Q: The target is a YtkA-like domain-containing protein from Chloroflexota: MQVDFAFICDYADASNKINALGIGFDTIMAQKAPVKHPSFFLVIQMRATIVEAGEKNFEVHLIDDDGREIVPSLKGKINIPRPPAGTENTGRIAMRYDNIEFPNFGSYSIHIVVEGHEMVRIPLRVAQAPGPVTQ

The starting nanobody, numbered sequentially along its chain, is: QVQLQESGGGLVQSGGSLRLSCAASRNGPSINPNGWYRQAPGNQRELVASISSDGSTNYVDSVKGRFTISRDIAENTVYLQMNSLNPEDTAVYYCKGGLSGDWVTLDYWGKGTQVTVSS

Predicted complex (target, then binder):
């Protein structure tokens, strides 16, 4: 199973195709920690062959650089249909994160895991904004 | 741990109205509420109303014309307006939700809210 793309962004939906705004979202700037961020979206497109058809467990984790989860993880299930002969299936998922509090400045990451295998790691940085320039 | 939270249940007289609400938990990954089910004692849980991502709705025949499902996208909340209630509507009402996208199959359920309709 392959990942065609995965990212975080300001808004997304997956009603038919992916509609996404603000792709390239990788850093949250704030004056002080803890940092509250109102929302962002996670998008992934996966590609599967016939031998990968069937029910799969998946998990999504948002962790800090010590490996600690800063919000509850998501546990979900997908059922990958059999592709037409000689082809592959693609599937897209969009997921909203709401009202996240980041305890500290630093490096974070979002991990998507399918059947115990990490499919993607998306880095996210929370950084202190520059102060006013005096010269 | 994602959760759905129902509210708005209670006791009402026959012919009355109630409005149920279901919101996804915040401070974490969100699920999308999309439907209402109910379960009376001794019965299986049954669909009452659902709303798809494109806004189209579906109702069980026994509630058509009396119940209306709606959604507030900004608040990630679904509602069930229940009018012309009768004692046969007495049940625990459960909110259902899920993820947006392809291949997603796991349903997420609220804890339920009691609706009791007296004659």
């Amino acid at each position: 199973m392959q990942v065609d793309f995965a990212f975080i962004c300001d808004y997304a939906d997956a009603s038919n195709k992916i509609n996404a705004l603000g792709i390239g979202f990788d850093t949250i700037m704030a004056q002080k920690a803890p940092v509250k961020h109102p929302s962002f979206f996670l998008v992934i497109q996966m590609r599967a062959t016939i031998v990968e058809a069937g029910e799969k467990n998946f998990e999504v984790h948002l962790i800090d650089d010590d490996g600690r989860e800063i919000v509850p993880s998501l546990k979900g299930k997908i059922n990958i249909p059999r592709p037409p002969a000689g082809t592959e299936n693609t599937g897209r998922i969009a997921m909203r994160y709401d009202n996240i509090e980041f305890p500290n400045f630093g490096s974070y990451s979002i991990h998507i895991v399918v059947e115990g295998h990490e499919m993607v790691r998306i880095p996210l940085r929370v950084a202190q904004a520059p102060g006013p320039v005096t010269q | 741990q994602v959760q759905l939270q129902e509210s708005g249940g209670g006791l009402v007289q026959s012919g009355g109205s109630l409005r149920l609400s279901c919101a996804a938990s915040r401070n974490g990954p969100s699920i999308n509420p999309n439907g209402w089910y109910r379960q009376a004692p001794g019965n299986q849980r049954e669909l009452v109303a659902s709303i798809s991502s494109d806004g189209s709705t579906n109702y069980v025949d026994s509630v058509k014309g009396r119940f209306t499902i709606s959604r507030d996208i900004a608040e990630n909340t679904v509602y069930l307006q229940m009018n012309s209630l009768n004692p046969e509507d007495t049940a625990v009402y459960y909110c259902k939700g899920g993820l947006s996208g392809d291949w997603v199959t796991l349903d997420y359920w609220g804890k339920g809210t009691q609706v009791t309709v007296s004659s």

A: All structures and outcomes here come from computation, not from experiment.

Q: Is changing the binder's tyrosine 108 to tryptophan, in CDR3, favourable or unfavourable for binding?

A: Neither; the prediction looks neutral. Tyr108 rests on the target's Leu74 and hydrogen-bonds to the backbone of Lys75. Tryptophan keeps the packing but loses the bond, so a larger ring seems to offer no net benefit. The starting sequence remains the working design.

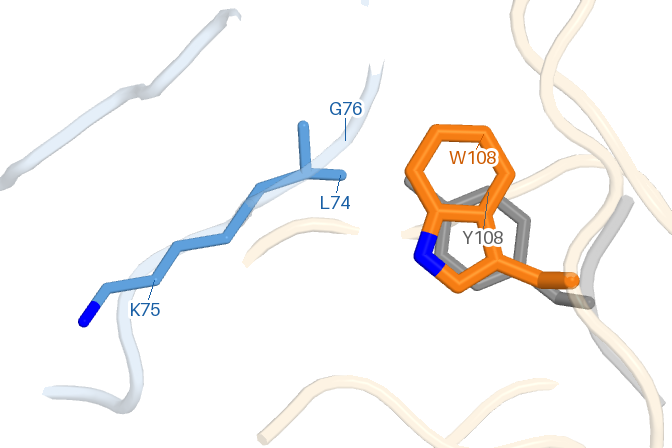
Tyrosine 108 to tryptophan beside Leu74, Lys75 and Gly76, with the old side chain gray, the new one orange and the target's residues blue. Throughout, dashed lines are the polar contacts of just the one model drawn; the text goes by what most predictions agree on, which may be fewer bonds.

Q: Would serine 53 to leucine, in CDR2, compromise the binder's hold?

A: Unlikely; the predicted hold stays about the same. Ser53 only grazes the target's Ser15, and leucine reaches far enough to pack against it. A small polar residue probably gives leucine little to bury itself against. The change is not kept.

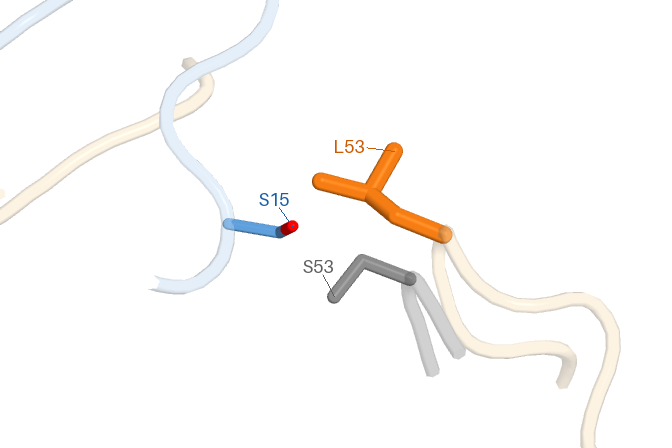
Serine 53 to leucine near the target's Ser15.

Q: Does glycine 101 to aspartate, in CDR3, do anything to binding?

A: Not really; it is predicted to be neutral. Gly101 lies at the fringe of the target's Ala14, Arg92 and Ile93. Aspartate leans on Arg92 but forms no salt bridge despite the opposite charge, and the binder's Ser100 loses its backbone bond to the target's Ala94. Glycine stays.

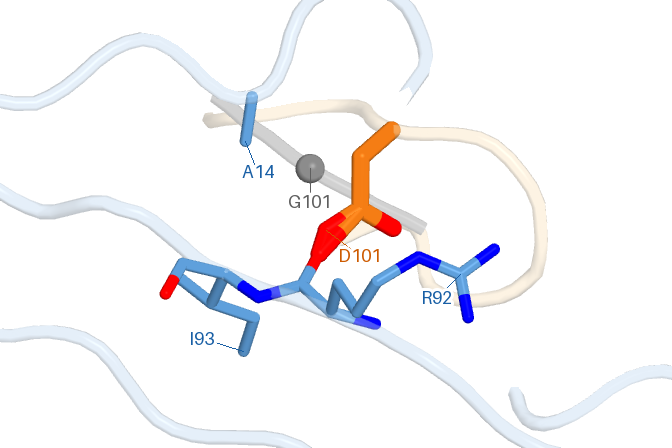
Glycine 101 to aspartate beside the target's Ala14, Arg92 and Ile93.

Q: Is the leucine 99 to tyrosine mutant, also in CDR3, a stronger or weaker binder than the working design?

A: Stronger, by prediction. Leu99 packs against the target's Phe58, Leu74 and Met95. Tyrosine keeps Met95, trades the others for Ile93, and hydrogen-bonds to the backbone of Ala94. Elsewhere, the binder's Val2 bonds to the target's Ser73, and its Arg26 and Asn27 engage the target's Asn99. The gain may owe as much to this resettling as to the ring itself. This mutant becomes the working design.

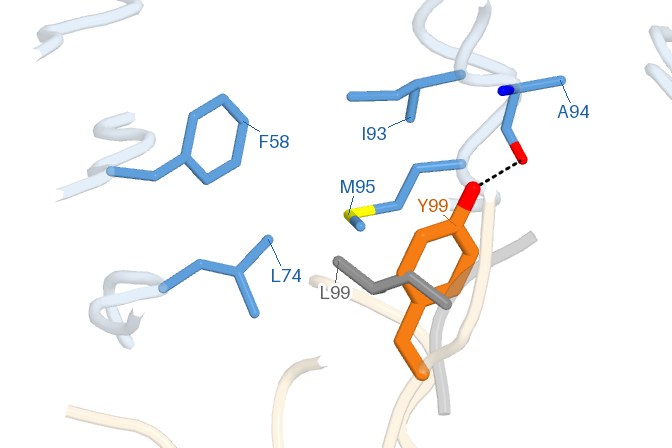
Leucine 99 to tyrosine among the target's Phe58, Leu74, Ile93, Ala94 and Met95.

Q: Would tyrosine 99 to aspartate, together with aspartate 102 to serine, tighten or loosen the grip?

A: Loosen it, in the model. Asp99 gives up tyrosine's packing and hydrogen bond, and only brushes the target's Ala94. Ser102 makes no lasting contact, whereas Asp102 had packing, backbone bonds and a salt bridge with the target's Arg92. A charge beside a hydrophobic patch could hurt, as could the lost contacts, but the two changes cannot be judged separately. Neither is kept.

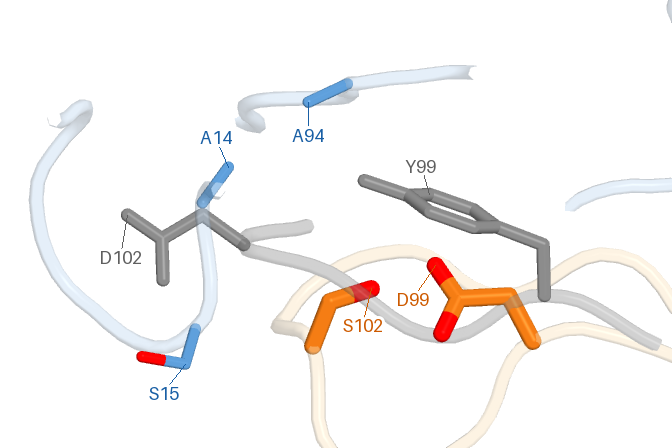
Tyrosine 99 to aspartate and aspartate 102 to serine near the target's Ala14, Ser15 and Ala94, with the old binder overlaid on the new pose.

Q: Is threonine 105 to isoleucine, in CDR3, favourable or unfavourable?

A: Unfavourable, according to the prediction. Both residues make only glancing contact with the target's Lys77, so the local contacts do not explain it. Farther away, the binder loses its recently gained links to the target's Ser73 and Asn99, which may reflect a shift in how it sits. Threonine stays.

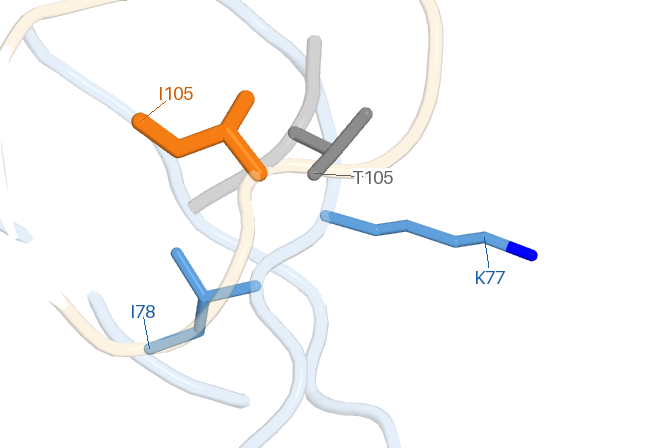
Threonine 105 to isoleucine beside the target's Lys77 and Ile78.

Q: Would glycine 28 to serine, in CDR1, compromise the hold?

A: Yes, the predicted hold is much weaker. Gly28 makes a backbone hydrogen bond with the target's Asp98. Serine abandons that bond and instead meets Val71, Pro72, Leu74 and Tyr97, while the neighbouring binder residues lose the target's Asn99. The loop appears displaced, and its new contacts do not compensate. The working design keeps glycine.

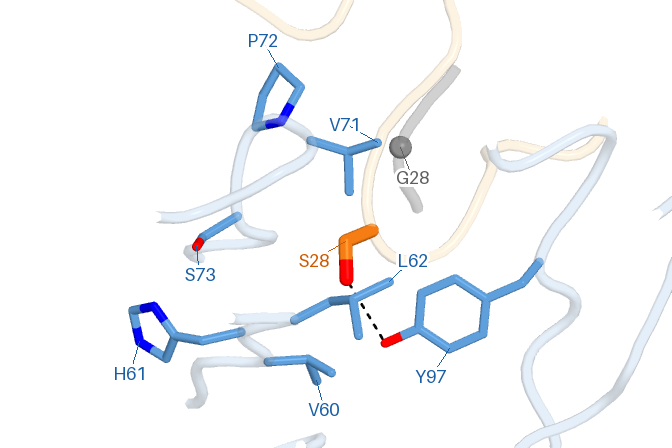
Glycine 28 to serine near the target's Val71, Pro72, Ser73 and Tyr97, with the old binder overlaid on the new pose.

Q: Does aspartate 102 to glycine, combined with tryptophan 103 to phenylalanine, do anything to binding?

A: Not really; the pair is computed to be neutral. Trp103 in CDR3 covers a broad patch of the target, including Met46, Ile80, Pro81 and Asn89 to Gly91, while phenylalanine packs only on Arg92. Gly102 loses the salt bridge but makes backbone bonds with the target's Ala14 and Arg92. New packing elsewhere, on its Leu74 and Met95, may offset the losses, though the contacts do not fully account for the tie. Neither change is carried forward.

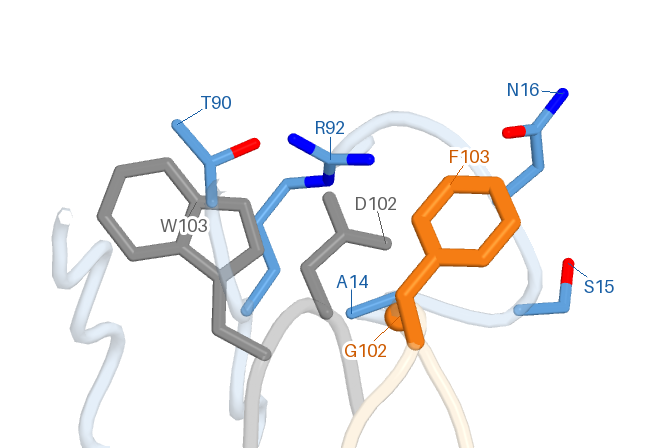
Aspartate 102 to glycine and tryptophan 103 to phenylalanine near the target's Ala14, Thr90 and Arg92, with the old binder overlaid on the new pose.

Q: With serine 30 to arginine in CDR1 and glycine 101 to glutamine in CDR3, is the mutant stronger or weaker than the working design?

A: Stronger, the model suggests. Arg30 keeps serine's backbone bond and packing with the target's Arg96 and adds a salt bridge to Asp98, although it brings a like charge near Arg96. Where Gly101 had no stable contact, glutamine packs on the target's Ala14 and Ile93 and hydrogen-bonds to the backbone of Ala94. The binder's Asp102 loses its salt bridge. Either long side chain could supply the gain, so the credit goes to the pair, and both join the working design.

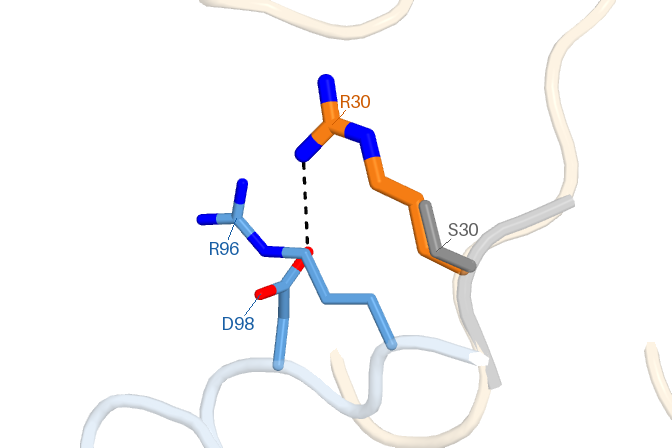
Serine 30 to arginine beside the target's Arg96 and Asp98.

Q: Would glycine 28 to leucine tighten or loosen the grip?

A: Loosen it greatly, as modelled. The backbone bond to the target's Asp98 disappears, and leucine hardly reaches Arg96 or Asp98. The binder's Arg30 and Arg26 also lose their bonds to the target's Arg96 and Asn99. Since small, polar serine fared badly too, this position probably needs glycine's flexible backbone or its lack of a side chain. Glycine stays.

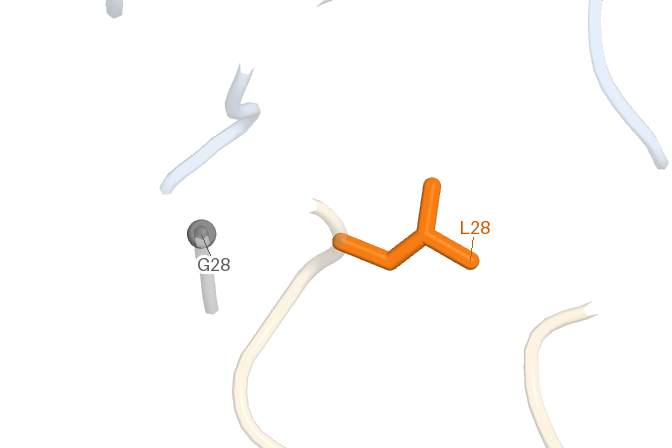
Glycine 28 to leucine, with the old binder overlaid on the new pose and no target residue near enough to draw.

Q: Is isoleucine 31 to phenylalanine, in CDR1, favourable or unfavourable?

A: It is predicted to be unfavourable. Ile31 packs against the target's Leu74, but phenylalanine finds no steady partner, and the binder's Gln101 slips off the target's Ala14. Both side chains are hydrophobic, so shape is the likely issue, with the branched chain fitting better than the flat ring. The change is dropped.

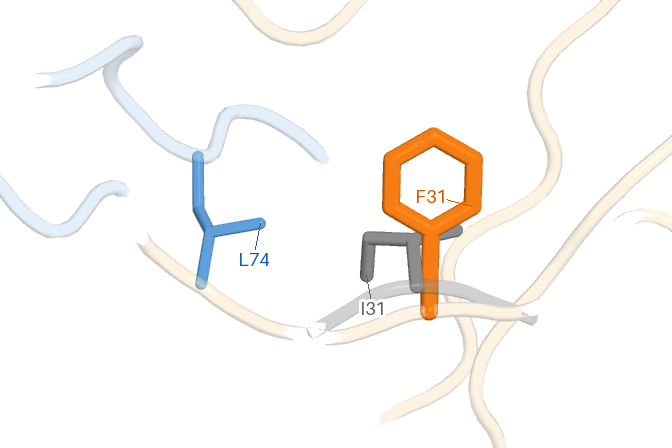
Isoleucine 31 to phenylalanine near the target's Leu74.

Q: Would tyrosine 99 to alanine compromise the hold?

A: Unlikely; the computed hold is about the same. Alanine loses tyrosine's packing on the target's Met95 and its bond to Ala94, and makes no lasting contact of its own. The ring that helped earlier thus seems dispensable in this design, perhaps because the binder's Gln101 now also bonds to Ala94. With no gain from alanine, the working design retains tyrosine.

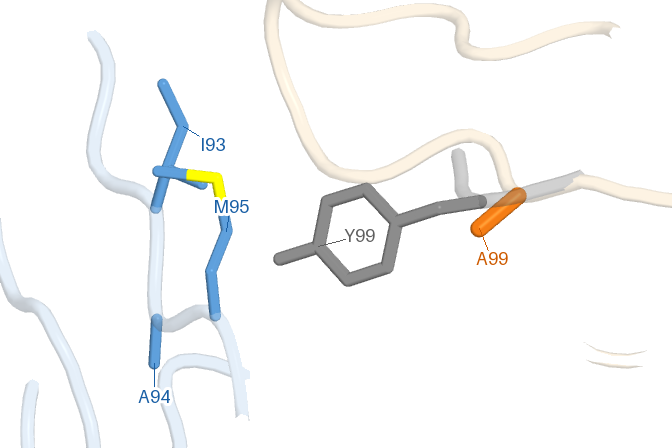
Tyrosine 99 to alanine beside the target's Ile93, Ala94 and Met95.

Q: Does valine 104 to phenylalanine, in CDR3, do anything to binding?

A: Yes, it is expected to strengthen it. Val104 sits against the target's Phe58, Ile78 and Ile93. Phenylalanine keeps those partners and extends to Met46 and Arg92, probably filling a largely hydrophobic pocket more completely. The mutant comes out ahead even though the binder's Tyr99 exchanges the target's Ala94 and Met95 for Ile93. Phe104 enters the working design.

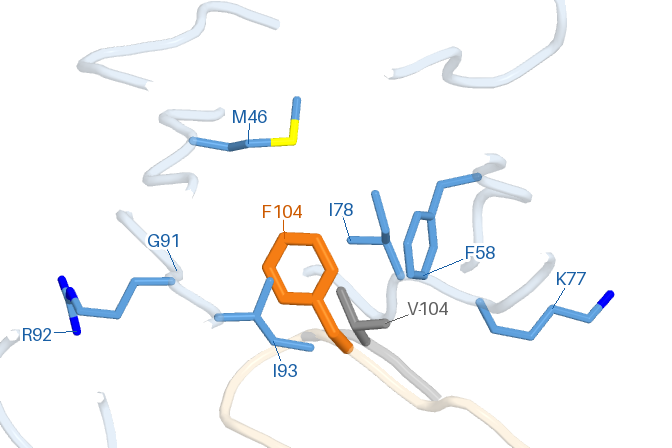
Valine 104 to phenylalanine among the target's Met46, Phe58, Ile78, Arg92 and Ile93.

Q: Is the phenylalanine 104 to serine mutant stronger or weaker than the working design?

A: Far weaker, in the prediction. Serine still touches the target's Ile78 and Ile93 but loses Met46, Phe58 and Arg92. It probably leaves the pocket underfilled and places a hydroxyl among nonpolar groups. Together with the valine result, this suggests that hydrophobic bulk matters here. Phenylalanine stays.

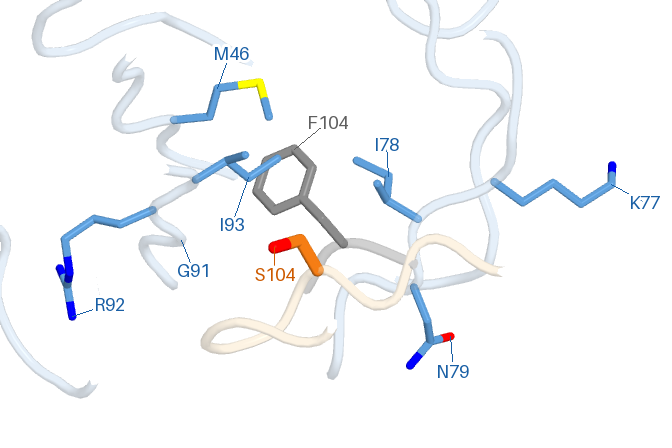
Phenylalanine 104 to serine near the target's Met46, Ile78, Arg92 and Ile93.

Q: Would asparagine 27 to glycine, in CDR1, tighten or loosen the grip?

A: Neither, the model suggests. Asn27 packs on the target's Asn99, while glycine only skims that residue and its surroundings. The binder's Arg26 also loses its backbone bond to Asn99, so these edge contacts seem to count for little. The working design is unchanged.

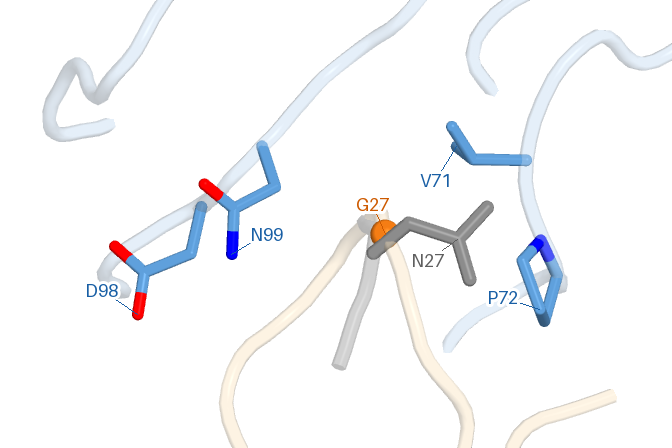
Asparagine 27 to glycine near the target's Val71, Pro72, Asp98 and Asn99.

Q: Which design is best overall?

A: The working design that carries serine 30 to arginine, leucine 99 to tyrosine, glycine 101 to glutamine and valine 104 to phenylalanine. It is predicted to bind far better than the start, with a confidently modelled interface.

Its sequence is: QVQLQESGGGLVQSGGSLRLSCAASRNGPRINPNGWYRQAPGNQRELVASISSDGSTNYVDSVKGRFTISRDIAENTVYLQMNSLNPEDTAVYYCKGGYSQDWFTLDYWGKGTQVTVSS

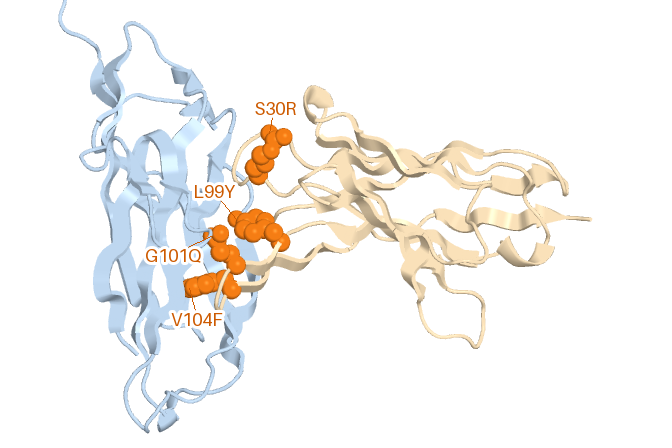
The whole final complex, with the target pale blue, the binder pale orange and the side chains that differ from the start as orange spheres.

Q: What does this target want from a binder?

A: The predictions favour an interface carried by CDR3 and CDR1. In CDR3, position 104 does best with a large hydrophobic side chain against the target's Met46, Phe58, Ile78 and Ile93. In CDR1, they favour glycine at 28, bonded to the backbone of the target's Asp98, and isoleucine at 31, against its Leu74. Arg30 and Gln101 are favoured as a pair, one forming a salt bridge with the target's Asp98 and the other reaching the backbone of its Ala94.

The binder's Asp102 and Trp103 make extensive contacts, yet one joint replacement is tolerated, so neither is shown to be essential. Tyrosine at 99 helps at first but later matters little, and positions 27, 53 and 108 look indifferent to the changes tried.

The predictions argue most strongly against adding a side chain at 28 or putting a small polar residue at 104. They also disfavour phenylalanine at 31, isoleucine at 105, and aspartate at 99 combined with serine at 102.